# Nanobody substitutions against a DUF427 domain-containing protein

The target, a DUF427 domain-containing protein from Cuniculiplasma: MERTVIDYNKNDHKITVKTIDKHIKIISDGVVIVETDDALMLSEQGHGDTVYIPVRDAKLKYFKESSTKSTCPYKGTADYYSLNINGKEKKDAVWRYIKPSLDFIPIKDYMAFDPNSIERIEL

The starting nanobody: QVQLVESGGGLVQAGGSLRLSCAVSGRTGFLPSAGWFRQAPGKEREFVATIKWSSGNTLYADSVKGRFTISRDTAKNMVFLQMNSLKIEDTALYYCAVGKVYYYRLVTSESEYDYWGQGTQVTVSS

Computed backbone of the complex, before any changes:
């Protein structure tokens, strides 16, 4: 059963984060880059869905730190990572909020994937 | 395992309306996409409509735009197809389908759906 872990609705802006509550595999360029039971799906007003996975379930060999940062007025400052799969780089395709704002503490230990960097998610 | 049961088909005069329902049972919860397809006698099964389970975003075949509406009830695990202004050429066996794979794009191909119902017949007469 999916569960809502964040239901943010302030400043005329809505963000909802829910558990997927299934074992999933995330595939990019034909490679399973994440396998987890604890994924979340974030839906933000004006945007499509974004999958979040626990940092602990990341396969470190696919991720390279980036100096890129960005600031979301709602979630805080994002730190970026690039995906490197079989020598092919997808720059800044991954981010996390290491010190998220108070309303977004539940995503602190998660990282998010750019939808364009993901081929599919198998459930 | 996931099971799909369509209902609501029948005989209706051209210009009339029908509402199809699809109950999704088994190992449910998060679903990627749900869709409706149809197959007329002697023709290949064709796409009708799709809905993203999480966002509710929809896409329709050109032949049904403005006449058909897909919707879902996430609490009851149901998918619906409201069919208005029915035409004789809408006569077909209508199938509900759900996917096992989440794609960020809207999905319109049979190969992107994994579980299928047995179908419900819609017959439109003049």
């Amino acid at each position: 059963m999916e569960r809502t872990v964040i239901d943010y609705n302030k400043n005329d802006h809505k963000i909802t984060v829910k558990t997927i509550d299934k074992h999933i595999k995330i595939i990019s360029d034909g490679v399973v880059i994440v396998e987890t039971d604890d994924a979340l799906m974030l839906s933000e007003q004006g945007h499509g869905d974004t999958v979040y996975i626990p940092v602990r379930d990341a396969k470190l060999k696919y991720f390279k730190e980036s100096s890129t940062k960005s600031t979301c007025p709602y979630k805080g400052t994002a730190d970026y990572y690039s995906l490197n799969i079989n020598g092919k780089e997808k720059k800044d395709a991954v981010w996390r909020y290491i010190k998220p704002s108070l309303d977004f503490i539940p995503i602190k230990d998660y990282m998010a994937f750019d939808p364009n960097s993901i081929e599919r998610i198998e459930l | 395992q996931v099971q799909l049961v369509e209902s609501g088909g029948g005989l209706v005069q051209a210009g009339g309306s029908l509402r199809l329902s699809c109950a999704v049972s088994g190992r449910t919860g998060f679903l990627p996409s749900a869709g409706w397809f149809r197959q007329a006698p002697g023709k290949e099964r064709e796409f009708v409509a799709t809905i993203k389970w999480s966002s509710g975003n929809t896409l329709y075949a050109d032949s049904v735009k403005g006449r058909f509406t897909i919707s879902r009830d996430t609490a009851k695990n149901m998918v619906f197809l409201q069919m208005n202004s029915l035409k004789i050429e809408d006569t077909a066996l209508y199938y509900c389908a759900v996917g096992k794979v989440y794609y960020y794009r809207l999905v319109t191909s049979e190969s992107e759906y994994d579980y299928w119902g047995q179908g419900t017949q819609v017959t439109v007469s003049s």

The modelled site combined strand residues of the target, including Met41, Val51, Arg120 and Ile121, with loop residues such as Ile20, Lys22, Asp49 and Leu123. The nanobody reached it through CDR1, CDR2 and CDR3. Numbering runs sequentially along each chain, not by an antibody scheme, and residues belong to the nanobody unless assigned to the target.

All structures and binding outcomes here were computed, not measured. Each trial modified the working design, the best sequence up to that point.

## Trial 1: F30W

Phe30 in CDR1 packed against target Ile20, Met41 and Leu123, and its backbone hydrogen-bonded to target Lys22. With F30W, the nanobody was predicted to bind far worse. The variant had no reliable pose, perhaps because the larger ring was hard to accommodate in this sequence.

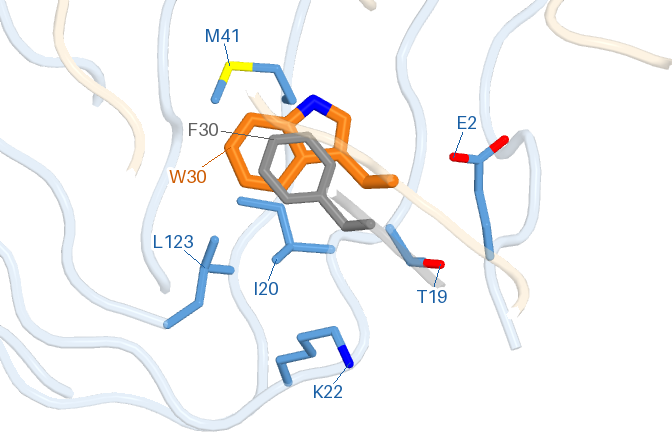
F30W near target Ile20, Lys22, Met41 and Leu123, with the old side chain gray, the new one orange and target residues blue. In every panel, a dashed line is a polar contact in that particular model; the text goes by what most predictions agree on, which may be fewer bonds.

## Trial 2: R27Y

Arg27 in CDR1 only grazed target Lys22. Variant R27Y behaved as a weaker binder in the predictions. It could not be placed with confidence, which so marginal a contact does not explain.

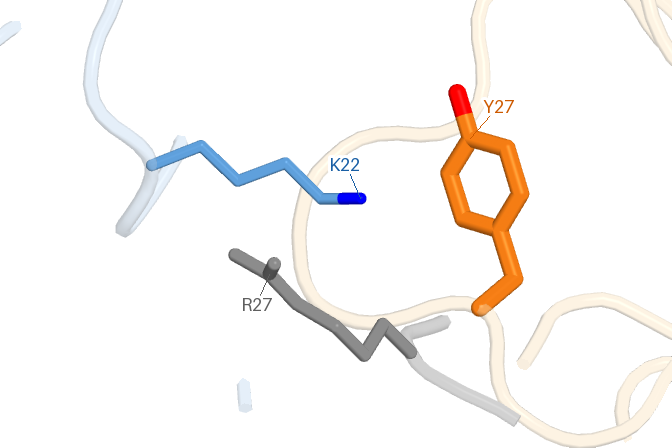
R27Y overlaid on the earlier design's pose, beside target Lys22.

## Trial 3: F30W/Y104F

Phe30 lay against target Ile20, Met41 and Leu123. Tyr104 in CDR3 packed on target Asp49, Pro115, Ile118 and Ile121, and hydrogen-bonded to the backbone of target Val51. Of the working design and this variant, the better predicted binder was the variant, and both substitutions were carried forward.

Trp30 kept the same packing partners, though without the backbone bond to target Lys22. Phe104 retained the tyrosine's packing and now rested against target Val51 instead of hydrogen-bonding to it. This largely nonpolar patch may suit a ring without a hydroxyl. Since F30W alone had fared badly, Y104F appeared to make the difference, but it was never tried by itself.

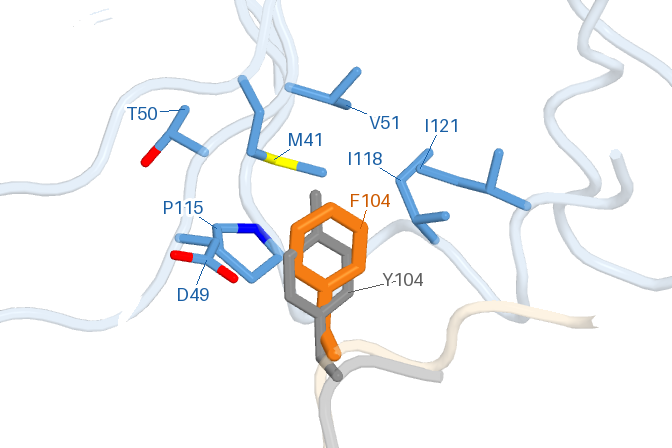
Y104F among target Asp49, Val51, Pro115, Ile118 and Ile121.

## Trial 4: Y102K

Tyr102 in CDR3 packed on target Met41, Asp49 and Ile121, hydrogen-bonded to that aspartate and paired with the isoleucine backbone to backbone. Making Y102K was predicted to weaken binding greatly, and no dependable pose emerged. Lysine could in principle pair with aspartate, but probably could not replace the ring's broad packing surface.

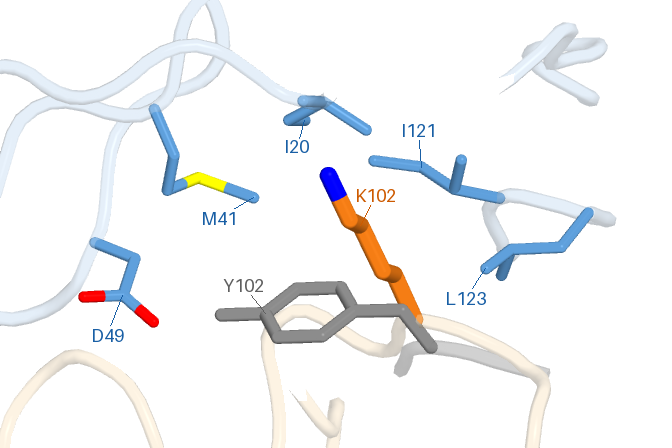
Y102K overlaid on the earlier design's pose, near target Met41, Asp49 and Ile121.

## Trial 5: G29Y/Y102H

Gly29 in CDR1 brushed target Glu2, while Tyr102 engaged target Met41, Asp49 and Ile121. The variant was modelled as a severely compromised binder, with an uncertain placement. Histidine may have lacked tyrosine's reach, or the loop may have needed glycine's flexibility; the pair left this unresolved.

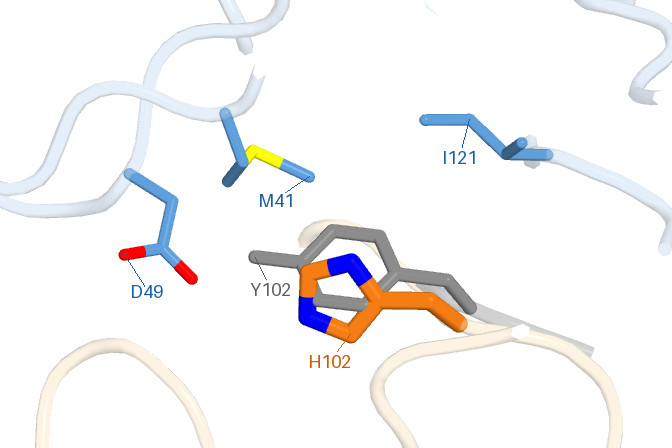
Y102H overlaid on the earlier design's pose, near target Met41, Asp49 and Ile121.

## Trial 6: W30Y/Y103R

Trp30 covered target Ile20, Met41 and Leu123, and Tyr103 in CDR3 lay against target Arg120. Between the working design and the variant, the predictions strongly favored the working design. The variant found no convincing pose. Possible causes were a hydroxyl entering a nonpolar patch and one arginine facing another, but neither was isolated.

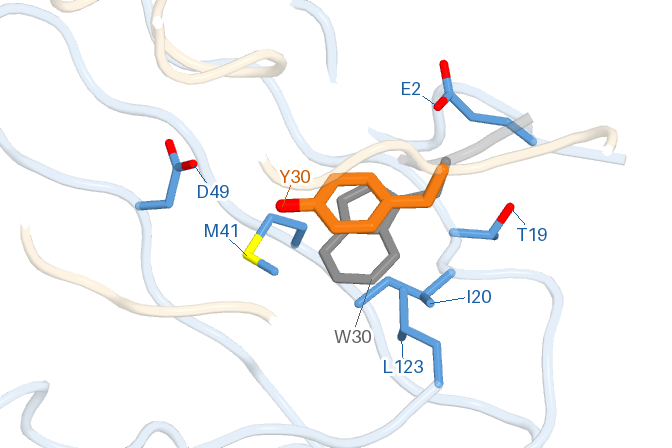
W30Y near target Ile20, Met41 and Leu123.

## Trial 7: V101M

Val101 in CDR3 packed against target Arg120. With V101M, binding was expected to be much weaker, and the pose became unreliable. Compact, β-branched valine favors an extended backbone, so it may have supported the neighboring backbone pairing better than flexible methionine.

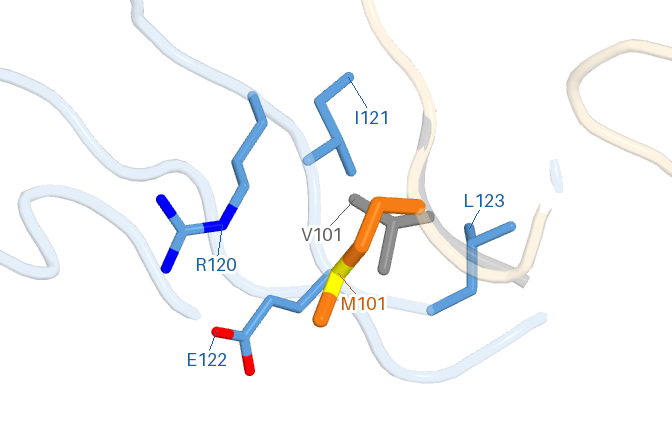
V101M beside target Arg120, Ile121, Glu122 and Leu123.

## Trial 8: K100M

In the working design, Lys100 in CDR3 made only light contact with target Leu123. Variant K100M behaved as an improved binder in the model and became the working design.

Met100 lightly touched target Ile121 and Leu123, while Ser54 in CDR2 lost a hydrogen bond to target Asp49. An uncharged chain of similar length may suit these hydrophobic neighbors, although such faint contacts offer only a partial explanation.

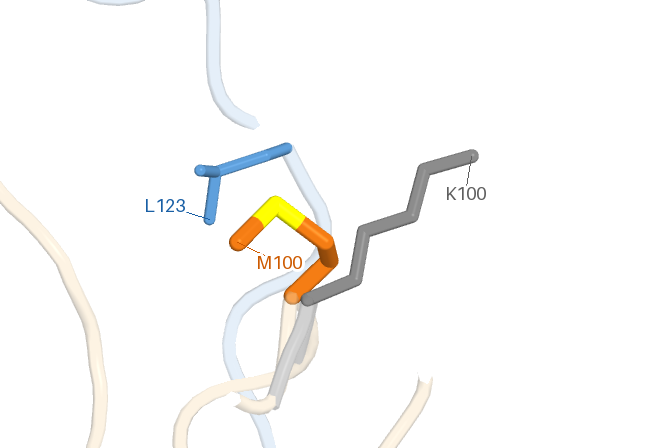
K100M beside target Leu123.

## Trial 9: V101D

Val101 still rested on target Arg120. Of the two designs, the one keeping valine was by far the better predicted binder. The variant had no trustworthy pose, despite the possibility of a salt bridge. As with methionine, losing valine's shape may have mattered, and nearby target Glu122 could also have repelled aspartate.

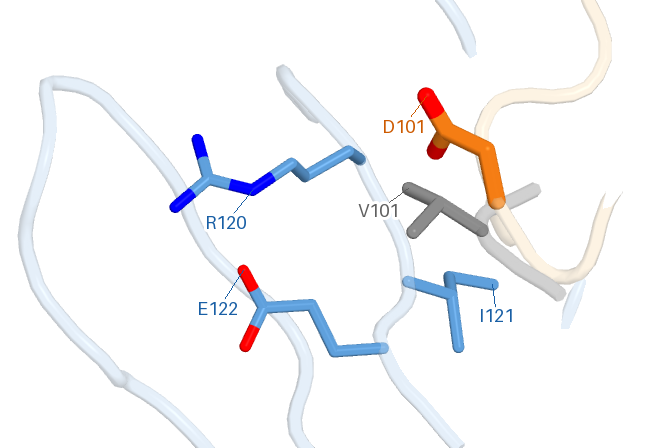
V101D overlaid on the earlier design's pose, near target Arg120, Ile121 and Glu122.

## Trial 10: R27L

Arg27 skimmed target Lys22 and Leu123. Introducing R27L lowered predicted binding. Leu27 made no lasting contact with the target. Both replacements here removed a positive charge, which may have mattered, but the contacts did not show why.

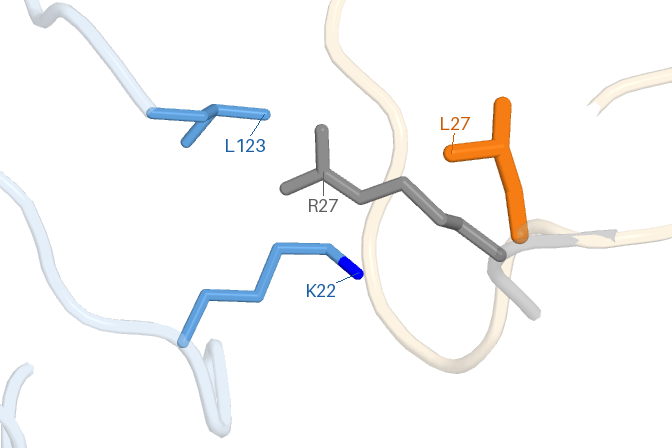
R27L near target Lys22 and Leu123.

## Trial 11: L106P

Leu106 in CDR3 had no consistent contact with the target. Variant L106P was computed to be a stronger binder and was carried forward. Pro106 also stayed clear of the target, so contacts did not explain the gain. Proline restricts the backbone and may have steadied the loop in its binding shape.

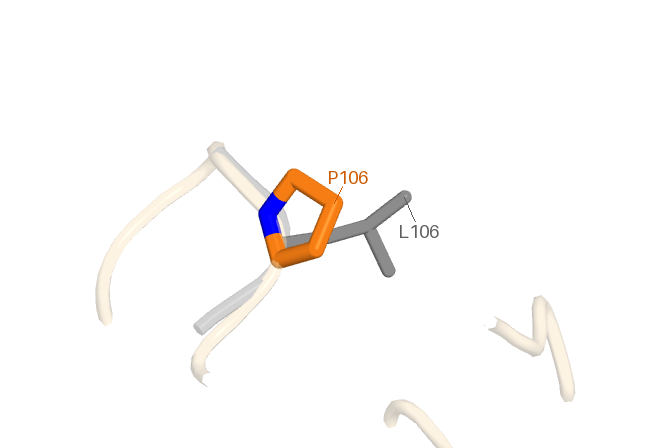
L106P, with no target residue close enough to be drawn.

## Trial 12: Y103L

Tyr103 packed on target Arg120. Compared with the Y103L variant, the working design was predicted to bind much better.

Leu103 still met that arginine. Ser55 in CDR2 gained hydrogen bonds to target Ser43 and Asp49, while Phe104 lost its packing on the aspartate. An aromatic face can form a cation–π interaction with arginine, which leucine cannot, and the added bonds apparently did not compensate.

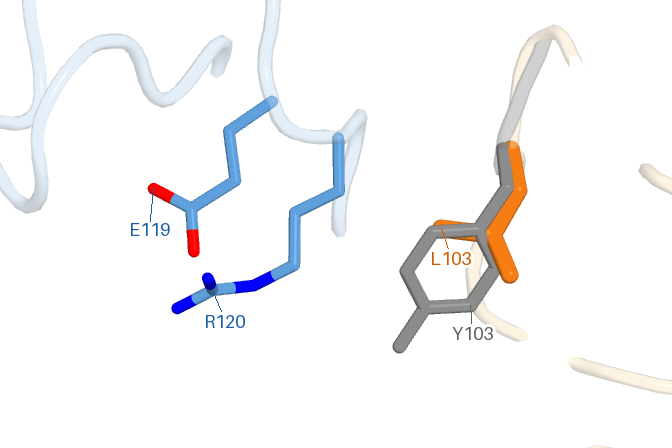
Y103L beside target Glu119 and Arg120.

## Trial 13: S55V

Ser55 sat at the fringe of target Ser43 and Asp49. With S55V, the nanobody was expected to bind far more weakly.

Val55 packed on both residues and formed a backbone hydrogen bond to the aspartate. However, Ser54 lost its packing on target Met41, and Met100 lost a backbone hydrogen bond with target Leu123. Extra bulk at this polar edge may have shifted the nanobody away from more useful contacts.

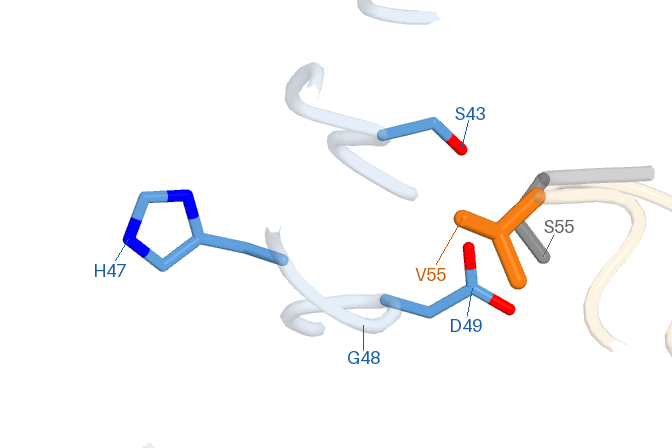
S55V near target Ser43, His47, Gly48 and Asp49.

## Trial 14: Y103E

The ring of Tyr103 lay against target Arg120. Variant Y103E behaved as a much poorer binder in the predictions and lacked a credible pose. An opposite charge seemed no substitute for the ring, and target Glu119 nearby may have opposed it.

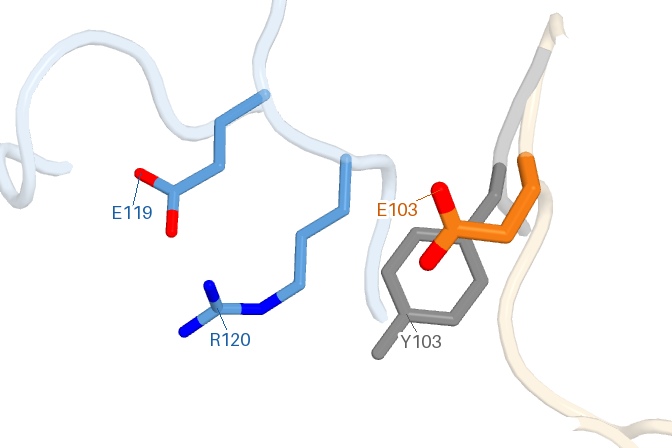
Y103E beside target Glu119 and Arg120.

## Trial 15: Y102V

Tyr102 bridged target Met41, Asp49 and Ile121. Of the working design and the variant, the working design was the far stronger predicted binder. The variant's placement was uncertain. Like lysine and histidine, valine lacks the combination of a broad ring and a distant hydroxyl that this position seemed to need.

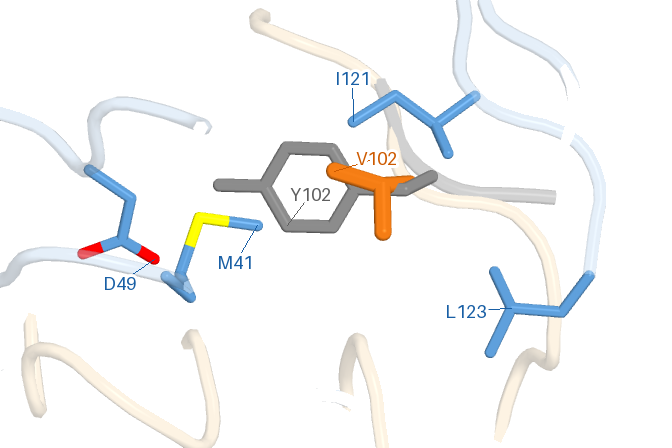
Y102V near target Met41, Asp49, Ile121 and Leu123.

## Trial 16: T28P/V101R

The backbone of Thr28 in CDR1 hydrogen-bonded to target Lys22, and Val101 now packed on target Arg120 and Glu122. Making both substitutions sharply reduced predicted binding.

Pro28 preserved the backbone bond, whereas Arg101 only grazed target Ile121 and Glu122. The lost packing fitted the earlier results at position 101, although a cost from proline could not be excluded.

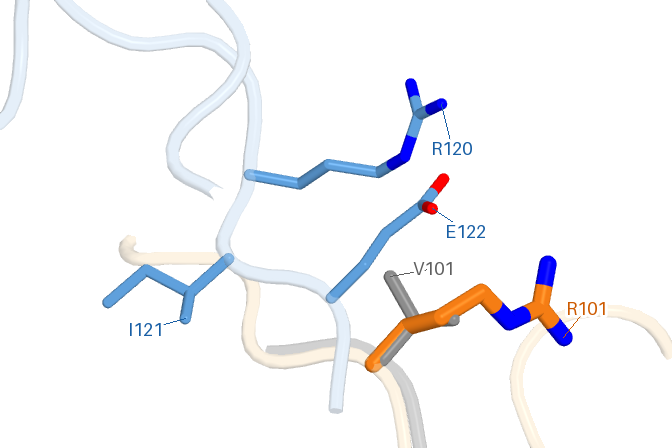
V101R near target Arg120, Ile121 and Glu122.

## Trial 17: N57L/Y103W

Asn57 in CDR2 lightly touched target His47 and Gly48, and Tyr103 leaned on target Arg120. The variant was modelled as a weaker binder.

Leu57 remained peripheral, and Trp103 kept the arginine contact. Ser55 gained a hydrogen bond to target Asp49, while Phe104 exchanged packing on that aspartate for target Arg120. The decline was milder than with nonaromatic residues at position 103, consistent with a preference for a ring, but it could not be assigned to either substitution.

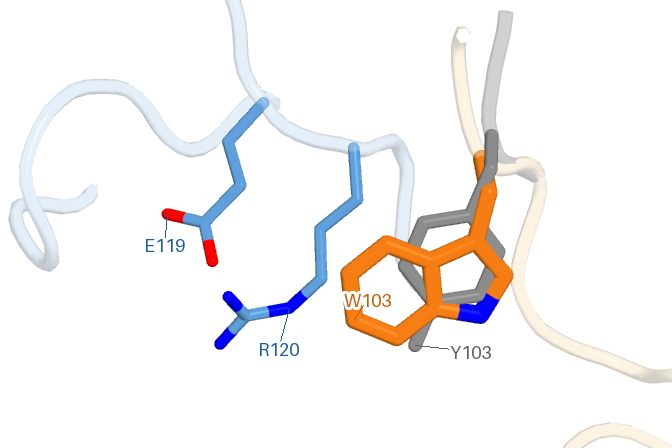
Y103W beside target Glu119 and Arg120.

## The overall best design

The best design carried F30W/K100M/Y104F/L106P. It was predicted to bind far better than the starting nanobody, with a confidently modelled interface.

Its sequence: QVQLVESGGGLVQAGGSLRLSCAVSGRTGWLPSAGWFRQAPGKEREFVATIKWSSGNTLYADSVKGRFTISRDTAKNMVFLQMNSLKIEDTALYYCAVGMVYYFRPVTSESEYDYWGQGTQVTVSS

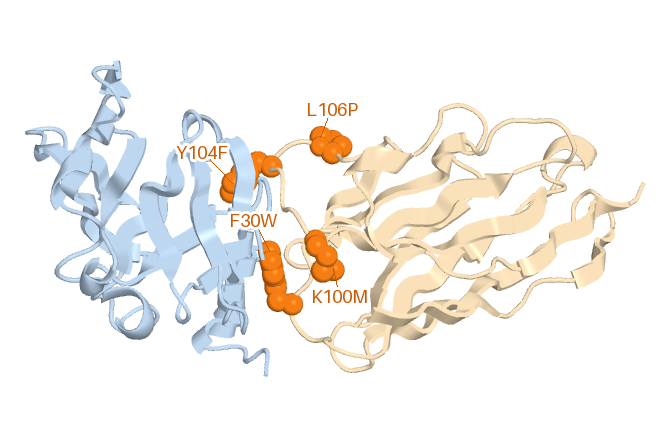
The final complex, with the target pale blue, the nanobody pale orange and side chains that differ from the start as orange spheres.

## What this target wants from a binder

The predictions favored an interface carried by CDR3 positions 100 to 104, with backbone hydrogen bonds to target Ile121 and Leu123. They preferred uncharged methionine at 100, compact valine at 101 against target Arg120 and Glu122, tyrosine at 102 spanning target Met41, Asp49 and Ile121, and tyrosine at 103 against target Arg120. Phenylalanine at 104 suited the patch around target Val51, Pro115 and Ile118, and proline was favored at 106, outside the interface.

In CDR1, the models favored a large aromatic residue at 30 over target Ile20, Met41 and Leu123, with tryptophan succeeding only alongside Phe104. They argued against replacing Arg27, adding nonpolar bulk at 55, or trading the side chains at 101 to 103 for charged ones, even where a salt bridge looked possible.